# Fitting a minibinder to methyltransferase H

The surface that this binder covered on ribosomal RNA large subunit methyltransferase H, from *Marinobacter nauticus*, was largely hydrophobic. A loop rich in leucine and proline ran into a helix bearing more nonpolar side chains, with a tryptophan on a neighbouring helix and charged residues around the rim.

Target sequence: MRLRLICVGQKMPDWVSAGYNDYARRMPPELPLELTEIPMAHRGKNPDISRLMQRESDAILSAAGTRDRVVALEVGGRPWSTEKLASQLENWQQDGRDVAFLVGGPDGLADACRQRADQQWSLSPLTLPHPLVRILLAEQLYRAWTITRNHPYHRA

Starting binder, 68 residues: NREKYQNPGLSKAERMELFAEEFRRLARILSGSPKLLRGFTRYFVSFVLFVFGPDDDVQALVRQFRSV

The two are predicted to dock like this:
């Protein structure tokens, strides 16, 4: 079963990419975490935000598998504890579908992404800057997996 | 545009406390990677200054973040 992280934003600072990769490479071979970066639509001087969000969301949905379980990252989503996330991870493994995590650009996800989503998850009560989300998501997925295995990482 | 980072129904003081609480939680999560924690802290400080502006109470908060 693959975990697909589909994020708007390319060419991240080195510390962001290194932080993401550090956690992603710790994922077990039965739960590989794979990153797909979506180009950020250009925000000219008078941008039509809805149109740009829609273009980014269309690209996100095209990168997701048509049979994937879809989890949208939204500040208004469910604020899962790490223990709840571990339970979700076990349920996703029992379901057997690949899981696509959708992370929007600076203005968030368009409604089509929310409508496609099977679940909505909130990493923070804050609207975080989008480069941080990929790091936190990779760390939380690894921590959740370590809980299911009683690996000492989750106790740190 | 700062408006997308607002928390409706909260005062500035309440929002600043929310940011402080989230900083501490996230810094604890990332504490096992000193390089990542430094990058995160620098980035989060810049984010806070962007959202709130650099007045005295915000600068005091930023100093707390840098001491973690």

The binder met this surface with an N-terminal loop and two helices. Each mutant was made from the template, meaning the best design up to that point. All structures and binding outcomes here were computed, and none came from an assay.

## Around the target's leucine and proline loop

Computationally, the binder carrying leucine 18 to valine and phenylalanine 47 to methionine bound less favorably than the template. The binder's Leu18 had rested against target Pro125 and Leu126, whereas the shorter valine only grazed Leu126. Methionine kept the contact with target Pro129, so the loss of reach at position 18 seemed the likelier cause.

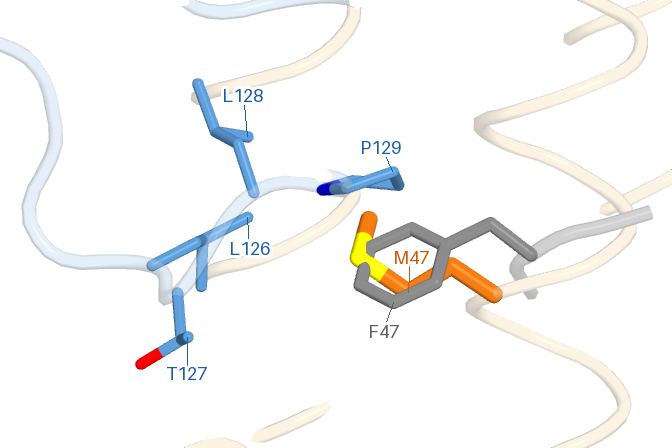
Phenylalanine 47 to methionine beside target Leu128 and Pro129, with the old side chain gray, the new one orange and target residues blue. These views use one predicted model apiece and draw its polar contacts as dashes; the text counts only contacts that most of the models share.

With glycine 39 to aspartate and phenylalanine 47 to histidine, the mutant was predicted to be a stronger binder, and it became the template. Aspartate lay against target Trp15, which glycine had scarcely reached, while histidine kept a ring on target Pro129. Replacing a flexible glycine may also have steadied the second helix, though neither substitution was tested alone.

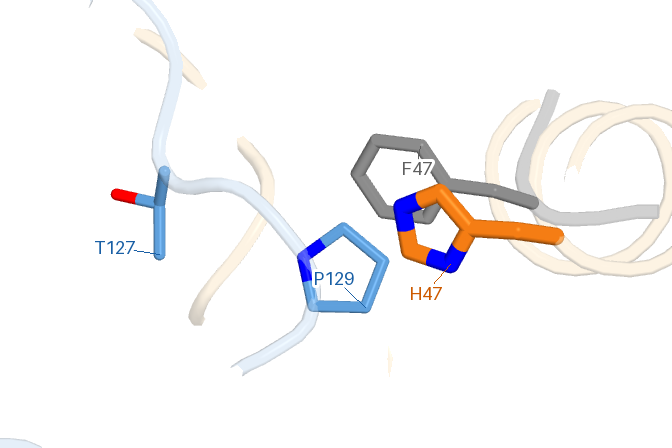
Phenylalanine 47 to histidine, near target Thr127 and Pro129.

The variant with tyrosine 5 to tryptophan and leucine 26 to lysine lost a great deal of predicted affinity and could not be placed reliably on the target. The tyrosine had touched target Thr127, and the leucine target Leu136. Burying a charge against a leucine would be costly, but the bulkier tryptophan may have contributed too.

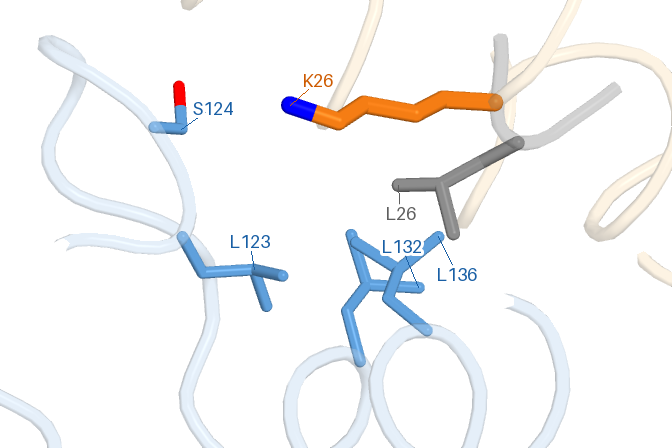
Leucine 26 to lysine, with target Leu132 and Leu136.

Carrying phenylalanine 19 to leucine and arginine 25 to methionine, the modelled complex appeared less stable than the template's. Leucine still touched target Leu126 and methionine target Leu136, but the arginine's hydrogen bond to the backbone of target Leu123 was gone. Either that loss or the smaller side chain at position 19 could have mattered.

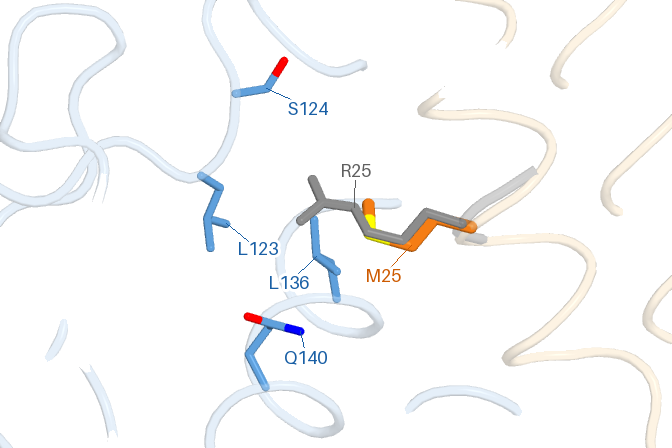
Arginine 25 to methionine, near target Leu123 and Leu136.

In the calculations, arginine 15 to methionine with phenylalanine 19 to tyrosine bound more favorably than the template, and both were carried forward. The arginine had made no steady contact, whereas methionine joined the ring at position 19 against target Leu126. Fuller cover of that hydrophobic side chain was a plausible source of the gain.

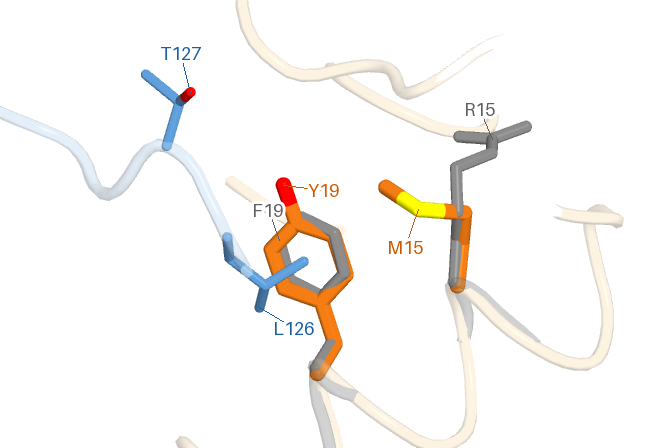
Phenylalanine 19 to tyrosine and arginine 15 to methionine, beside target Leu126 and Thr127.

## Along the two binder helices

With aspartate 39 to glutamate and histidine 47 to phenylalanine, the mutant was expected to bind much like the template, which was retained. The contacts with target Trp15 and Pro129 both persisted. That phenylalanine could return at no evident cost suggested that the earlier gain owed more to position 39 than to histidine.

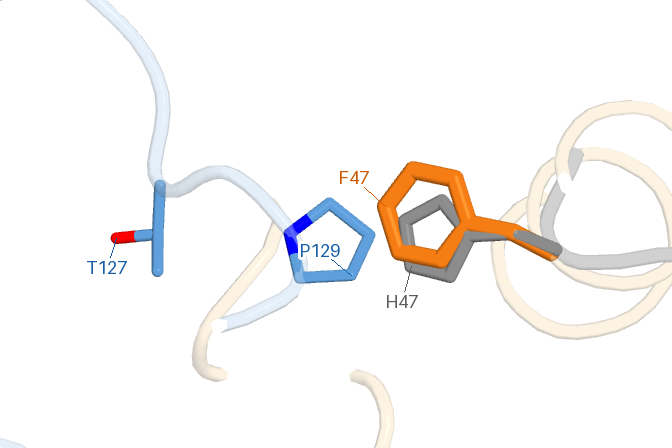
Histidine 47 to phenylalanine, near target Thr127 and Pro129.

The variant with leucine 18 to phenylalanine and phenylalanine 44 to tyrosine lost predicted affinity. Position 18 still met target Pro125 and Leu126, and position 44 target Leu132. However, binder Glu22 and Arg25 lost their hydrogen bonds to target Ser124 and Leu123, perhaps because the ring at 18 nudged the first helix.

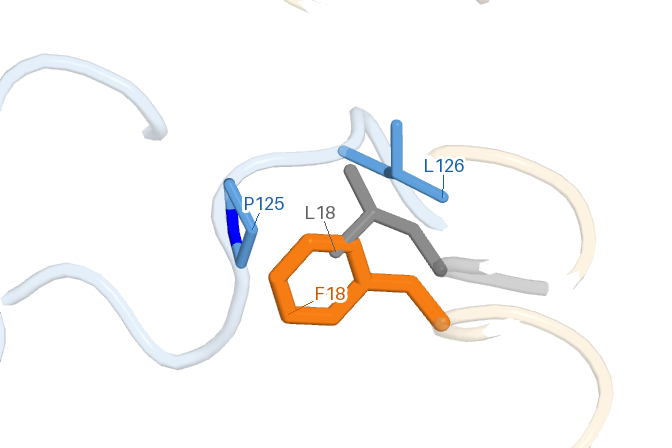
Leucine 18 to phenylalanine, beside target Pro125 and Leu126.

Carrying leucine 30 to phenylalanine and aspartate 39 to glutamate, the computed complex appeared about as stable as before, and the template stayed. Phenylalanine reached target Tyr23 and Ile135, and glutamate remained on target Trp15. Meanwhile, binder Met15 and Leu18 came away from target Leu126, so gains at one end of the helix may have offset losses at the other.

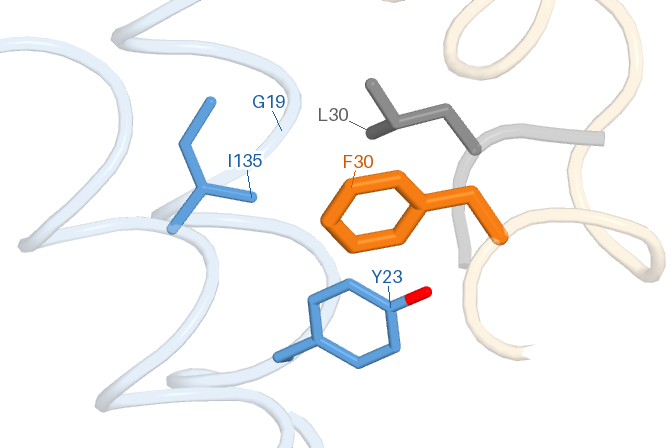
Leucine 30 to phenylalanine, among target Gly19, Tyr23 and Ile135.

Computationally, the binder with aspartate 39 to asparagine and phenylalanine 44 to isoleucine bound less well than the template. The new side chains kept their respective target partners, Trp15 and Leu132. Binder Met15 left target Leu126, but other contacts formed, leaving no clear explanation.

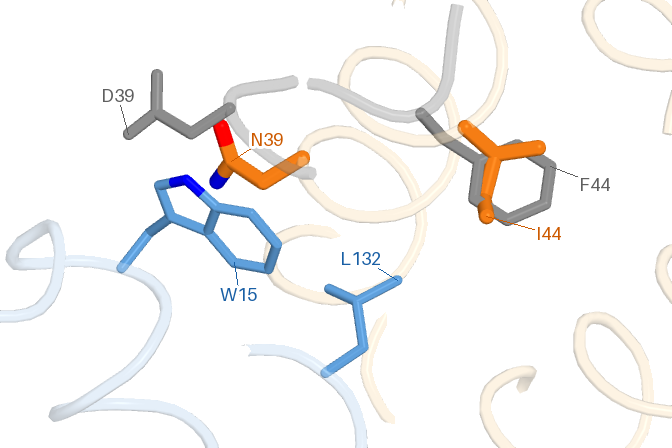
Aspartate 39 to asparagine and phenylalanine 44 to isoleucine, with target Trp15 and Leu132.

Leucine 18 to tyrosine with tyrosine 19 to leucine gave what was predicted to be a far weaker binder. Both positions still touched target Leu126, yet binder Lys4 lost its hydrogen bond to target Pro106 and its salt bridge with target Asp107. Exchanging the large and small side chains may have disturbed the seating of the binder's loop.

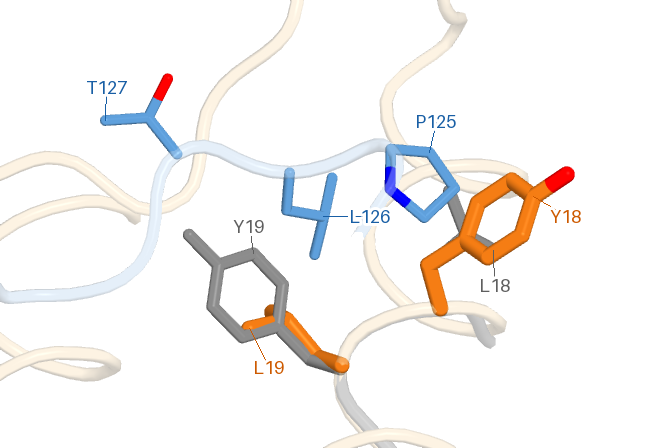
Leucine 18 to tyrosine and tyrosine 19 to leucine, along target Pro125, Leu126 and Thr127.

## Where the hydrophobic patch meets the polar rim

The variant with isoleucine 29 to glutamate and tyrosine 43 to leucine lost affinity in the model. The isoleucine had leaned on target Tyr23 and Glu139. Glutamate hydrogen-bonded to target Gln140 but brought a negative charge close to Glu139, a likely penalty. Leucine kept the tyrosine's target partners and added Pro131.

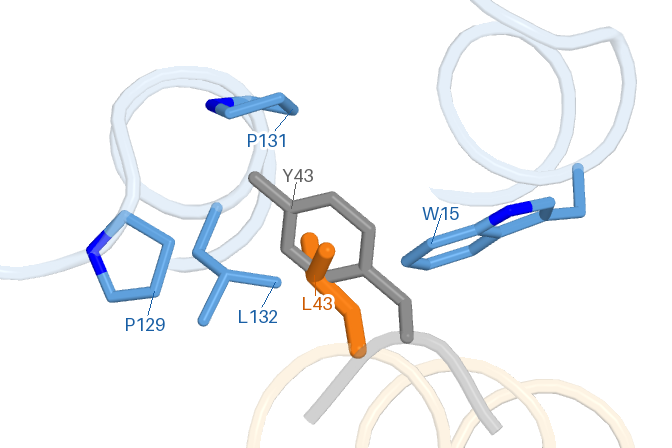
Tyrosine 43 to leucine, among target Trp15, Pro129, Pro131 and Leu132.

Carrying methionine 15 to isoleucine and arginine 25 to tryptophan, the predicted complex appeared far less stable than the template's. The branched isoleucine hardly reached target Leu126. Tryptophan lay against target Leu136 and Gln140 but gave up the hydrogen bond to target Leu123. Together, these changes may have loosened the hold on the target's loop.

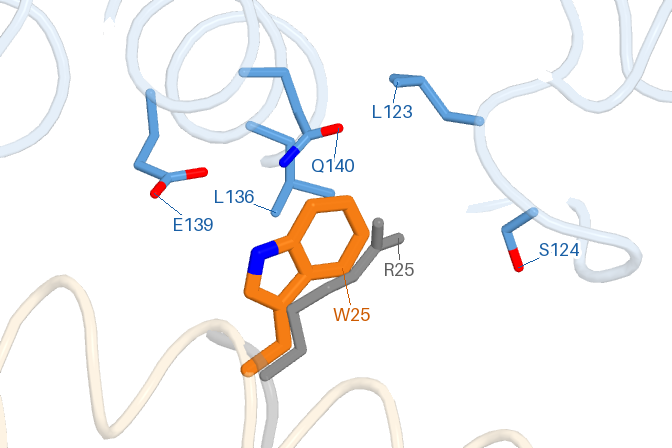
Arginine 25 to tryptophan, near target Leu123, Leu136 and Gln140.

By computation, the binder with lysine 4 to arginine and arginine 25 to tyrosine bound comparably to the template and did not replace it. The new arginine kept the hydrogen bond to target Pro106 but not the salt bridge with target Asp107. Tyrosine traded the bond to target Leu123 for bonds to target Glu139, Gln140 and Arg143, which may have compensated.

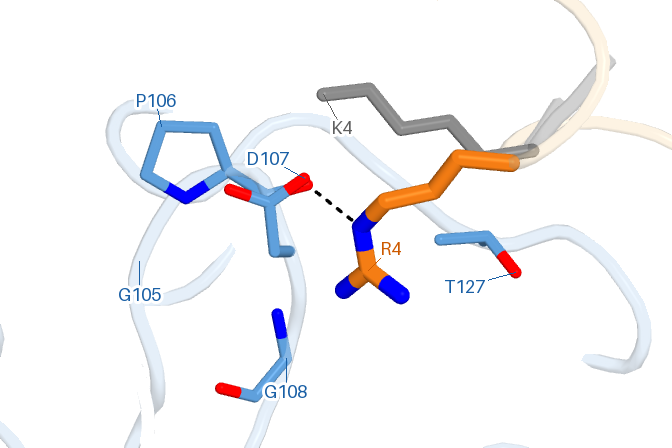
Lysine 4 to arginine, beside target Pro106, Asp107 and Thr127.

With tyrosine 5 to asparagine and aspartate 39 to valine, the mutant was expected to be a much weaker binder. Valine still touched target Trp15, but asparagine lost the tyrosine's contact with target Thr127. The binder shifted, and its Lys4 lost the bonds to target Pro106 and Asp107. The tyrosine may have braced the binder's loop, although valine is also a poor helix former.

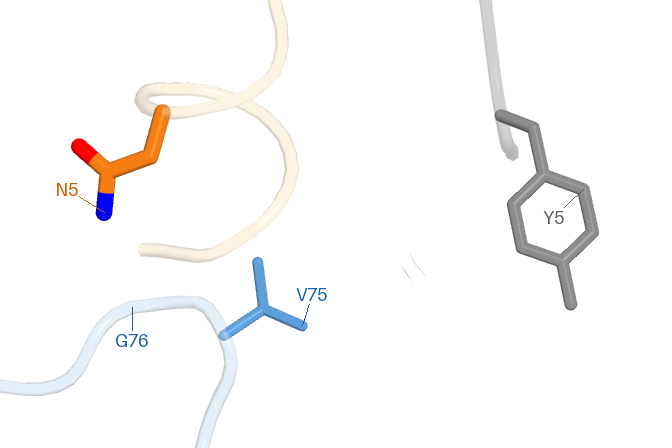
Tyrosine 5 to asparagine, with target Val75 and Gly76 and the template overlaid on the mutant's pose.

The variant with glutamate 22 to valine and leucine 36 to tyrosine gained predicted affinity and became the template. Valine gave up a hydrogen bond to target Ser124 and met target Leu128 instead of Leu126. Tyrosine kept the leucine's contacts with target Trp15 and Ala18 and extended to target Asp14. Removing a charge beside the leucines and covering more of the rim could each have helped.

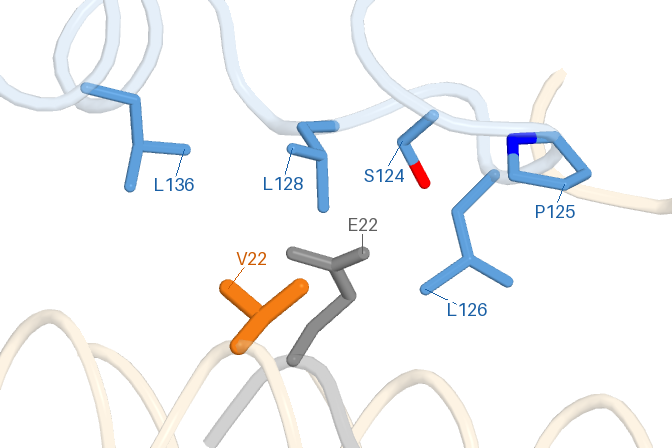
Glutamate 22 to valine, near target Ser124, Leu126 and Leu128.

Carrying leucine 18 to tyrosine and isoleucine 29 to phenylalanine, the modelled complex appeared far less stable. Tyrosine added a hydrogen bond to target Ser124, and phenylalanine touched target Gly19 in place of Glu139. Between them, binder Val22, Arg25 and Leu26 lost contacts with target Leu128, Leu136 and Leu132, respectively, as though the two rings had propped the helix away.

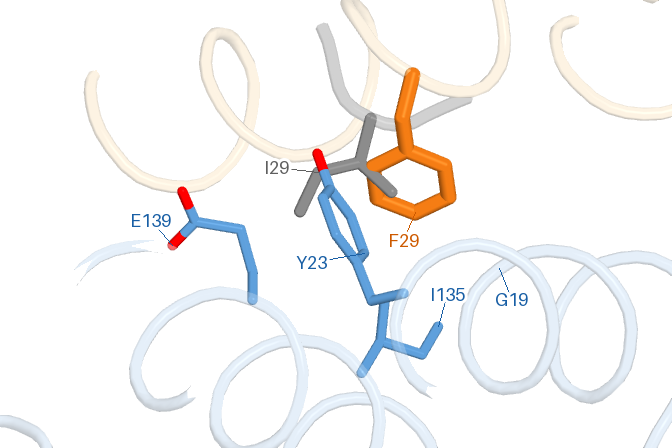
Isoleucine 29 to phenylalanine, among target Gly19, Tyr23, Ile135 and Glu139.

Computationally, tyrosine 43 to lysine with phenylalanine 44 to tryptophan bound about as well as the template, which was kept. Lysine held on to target Trp15 but not Pro129 or Leu132, while tryptophan stayed on target Leu132. The larger ring may have made up for the lost cover.

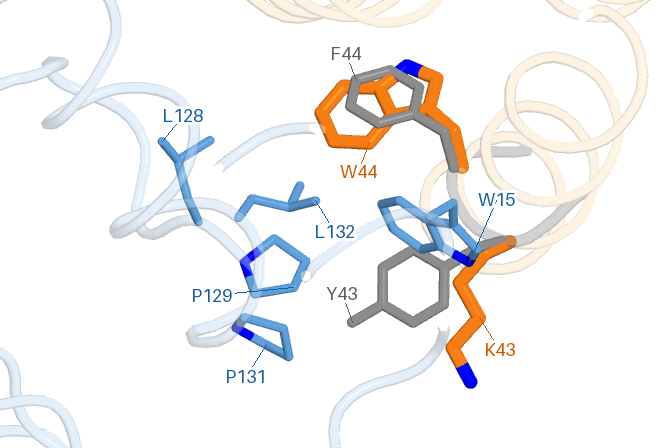
Tyrosine 43 to lysine and phenylalanine 44 to tryptophan, near target Trp15, Pro129 and Leu132.

## The interface as a whole

The best design combined arginine 15 to methionine, phenylalanine 19 to tyrosine, glutamate 22 to valine, leucine 36 to tyrosine, glycine 39 to aspartate and phenylalanine 47 to histidine. It was predicted to bind far better than the starting binder, with a confidently modelled interface.

Final sequence: NREKYQNPGLSKAEMMELYAEVFRRLARILSGSPKYLRDFTRYFVSHVLFVFGPDDDVQALVRQFRSV

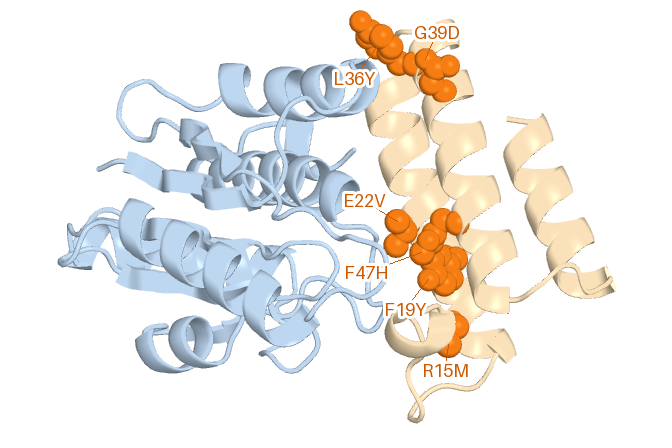
The final complex, with the target pale blue, the binder pale orange and side chains that differ from the start as orange spheres.

Because substitutions came in pairs, the preferences of single positions remained inferences. On the binder's first helix, the predictions favored a close-fitting, mostly nonpolar face: Met15, Leu18 and Tyr19 around target Leu126, Val22 on target Leu128, and Leu26 and Ile29 along the target helix bearing Leu132, Ile135 and Leu136. Position 25, at the rim, seemed to suit arginine or tyrosine.

On the second helix, they favored covering target Trp15 with Tyr36 and an acidic residue at 39, although the contacts did not explain the acid, which ended up near target Asp14. Phenylalanine or tryptophan at 44 suited target Leu132, and histidine or phenylalanine at 47 suited target Pro129. In the binder's loop, they favored keeping Tyr5 against target Thr127 and a basic residue at 4 near target Asp107.

The predictions went against mutants that put a charge at binder position 26 or 29, shrank position 19 to leucine, or replaced Tyr5 or Leu18. At position 18, fit seemed to count for more than bulk, since mutants with a smaller side chain or a larger ring were all predicted to bind less well.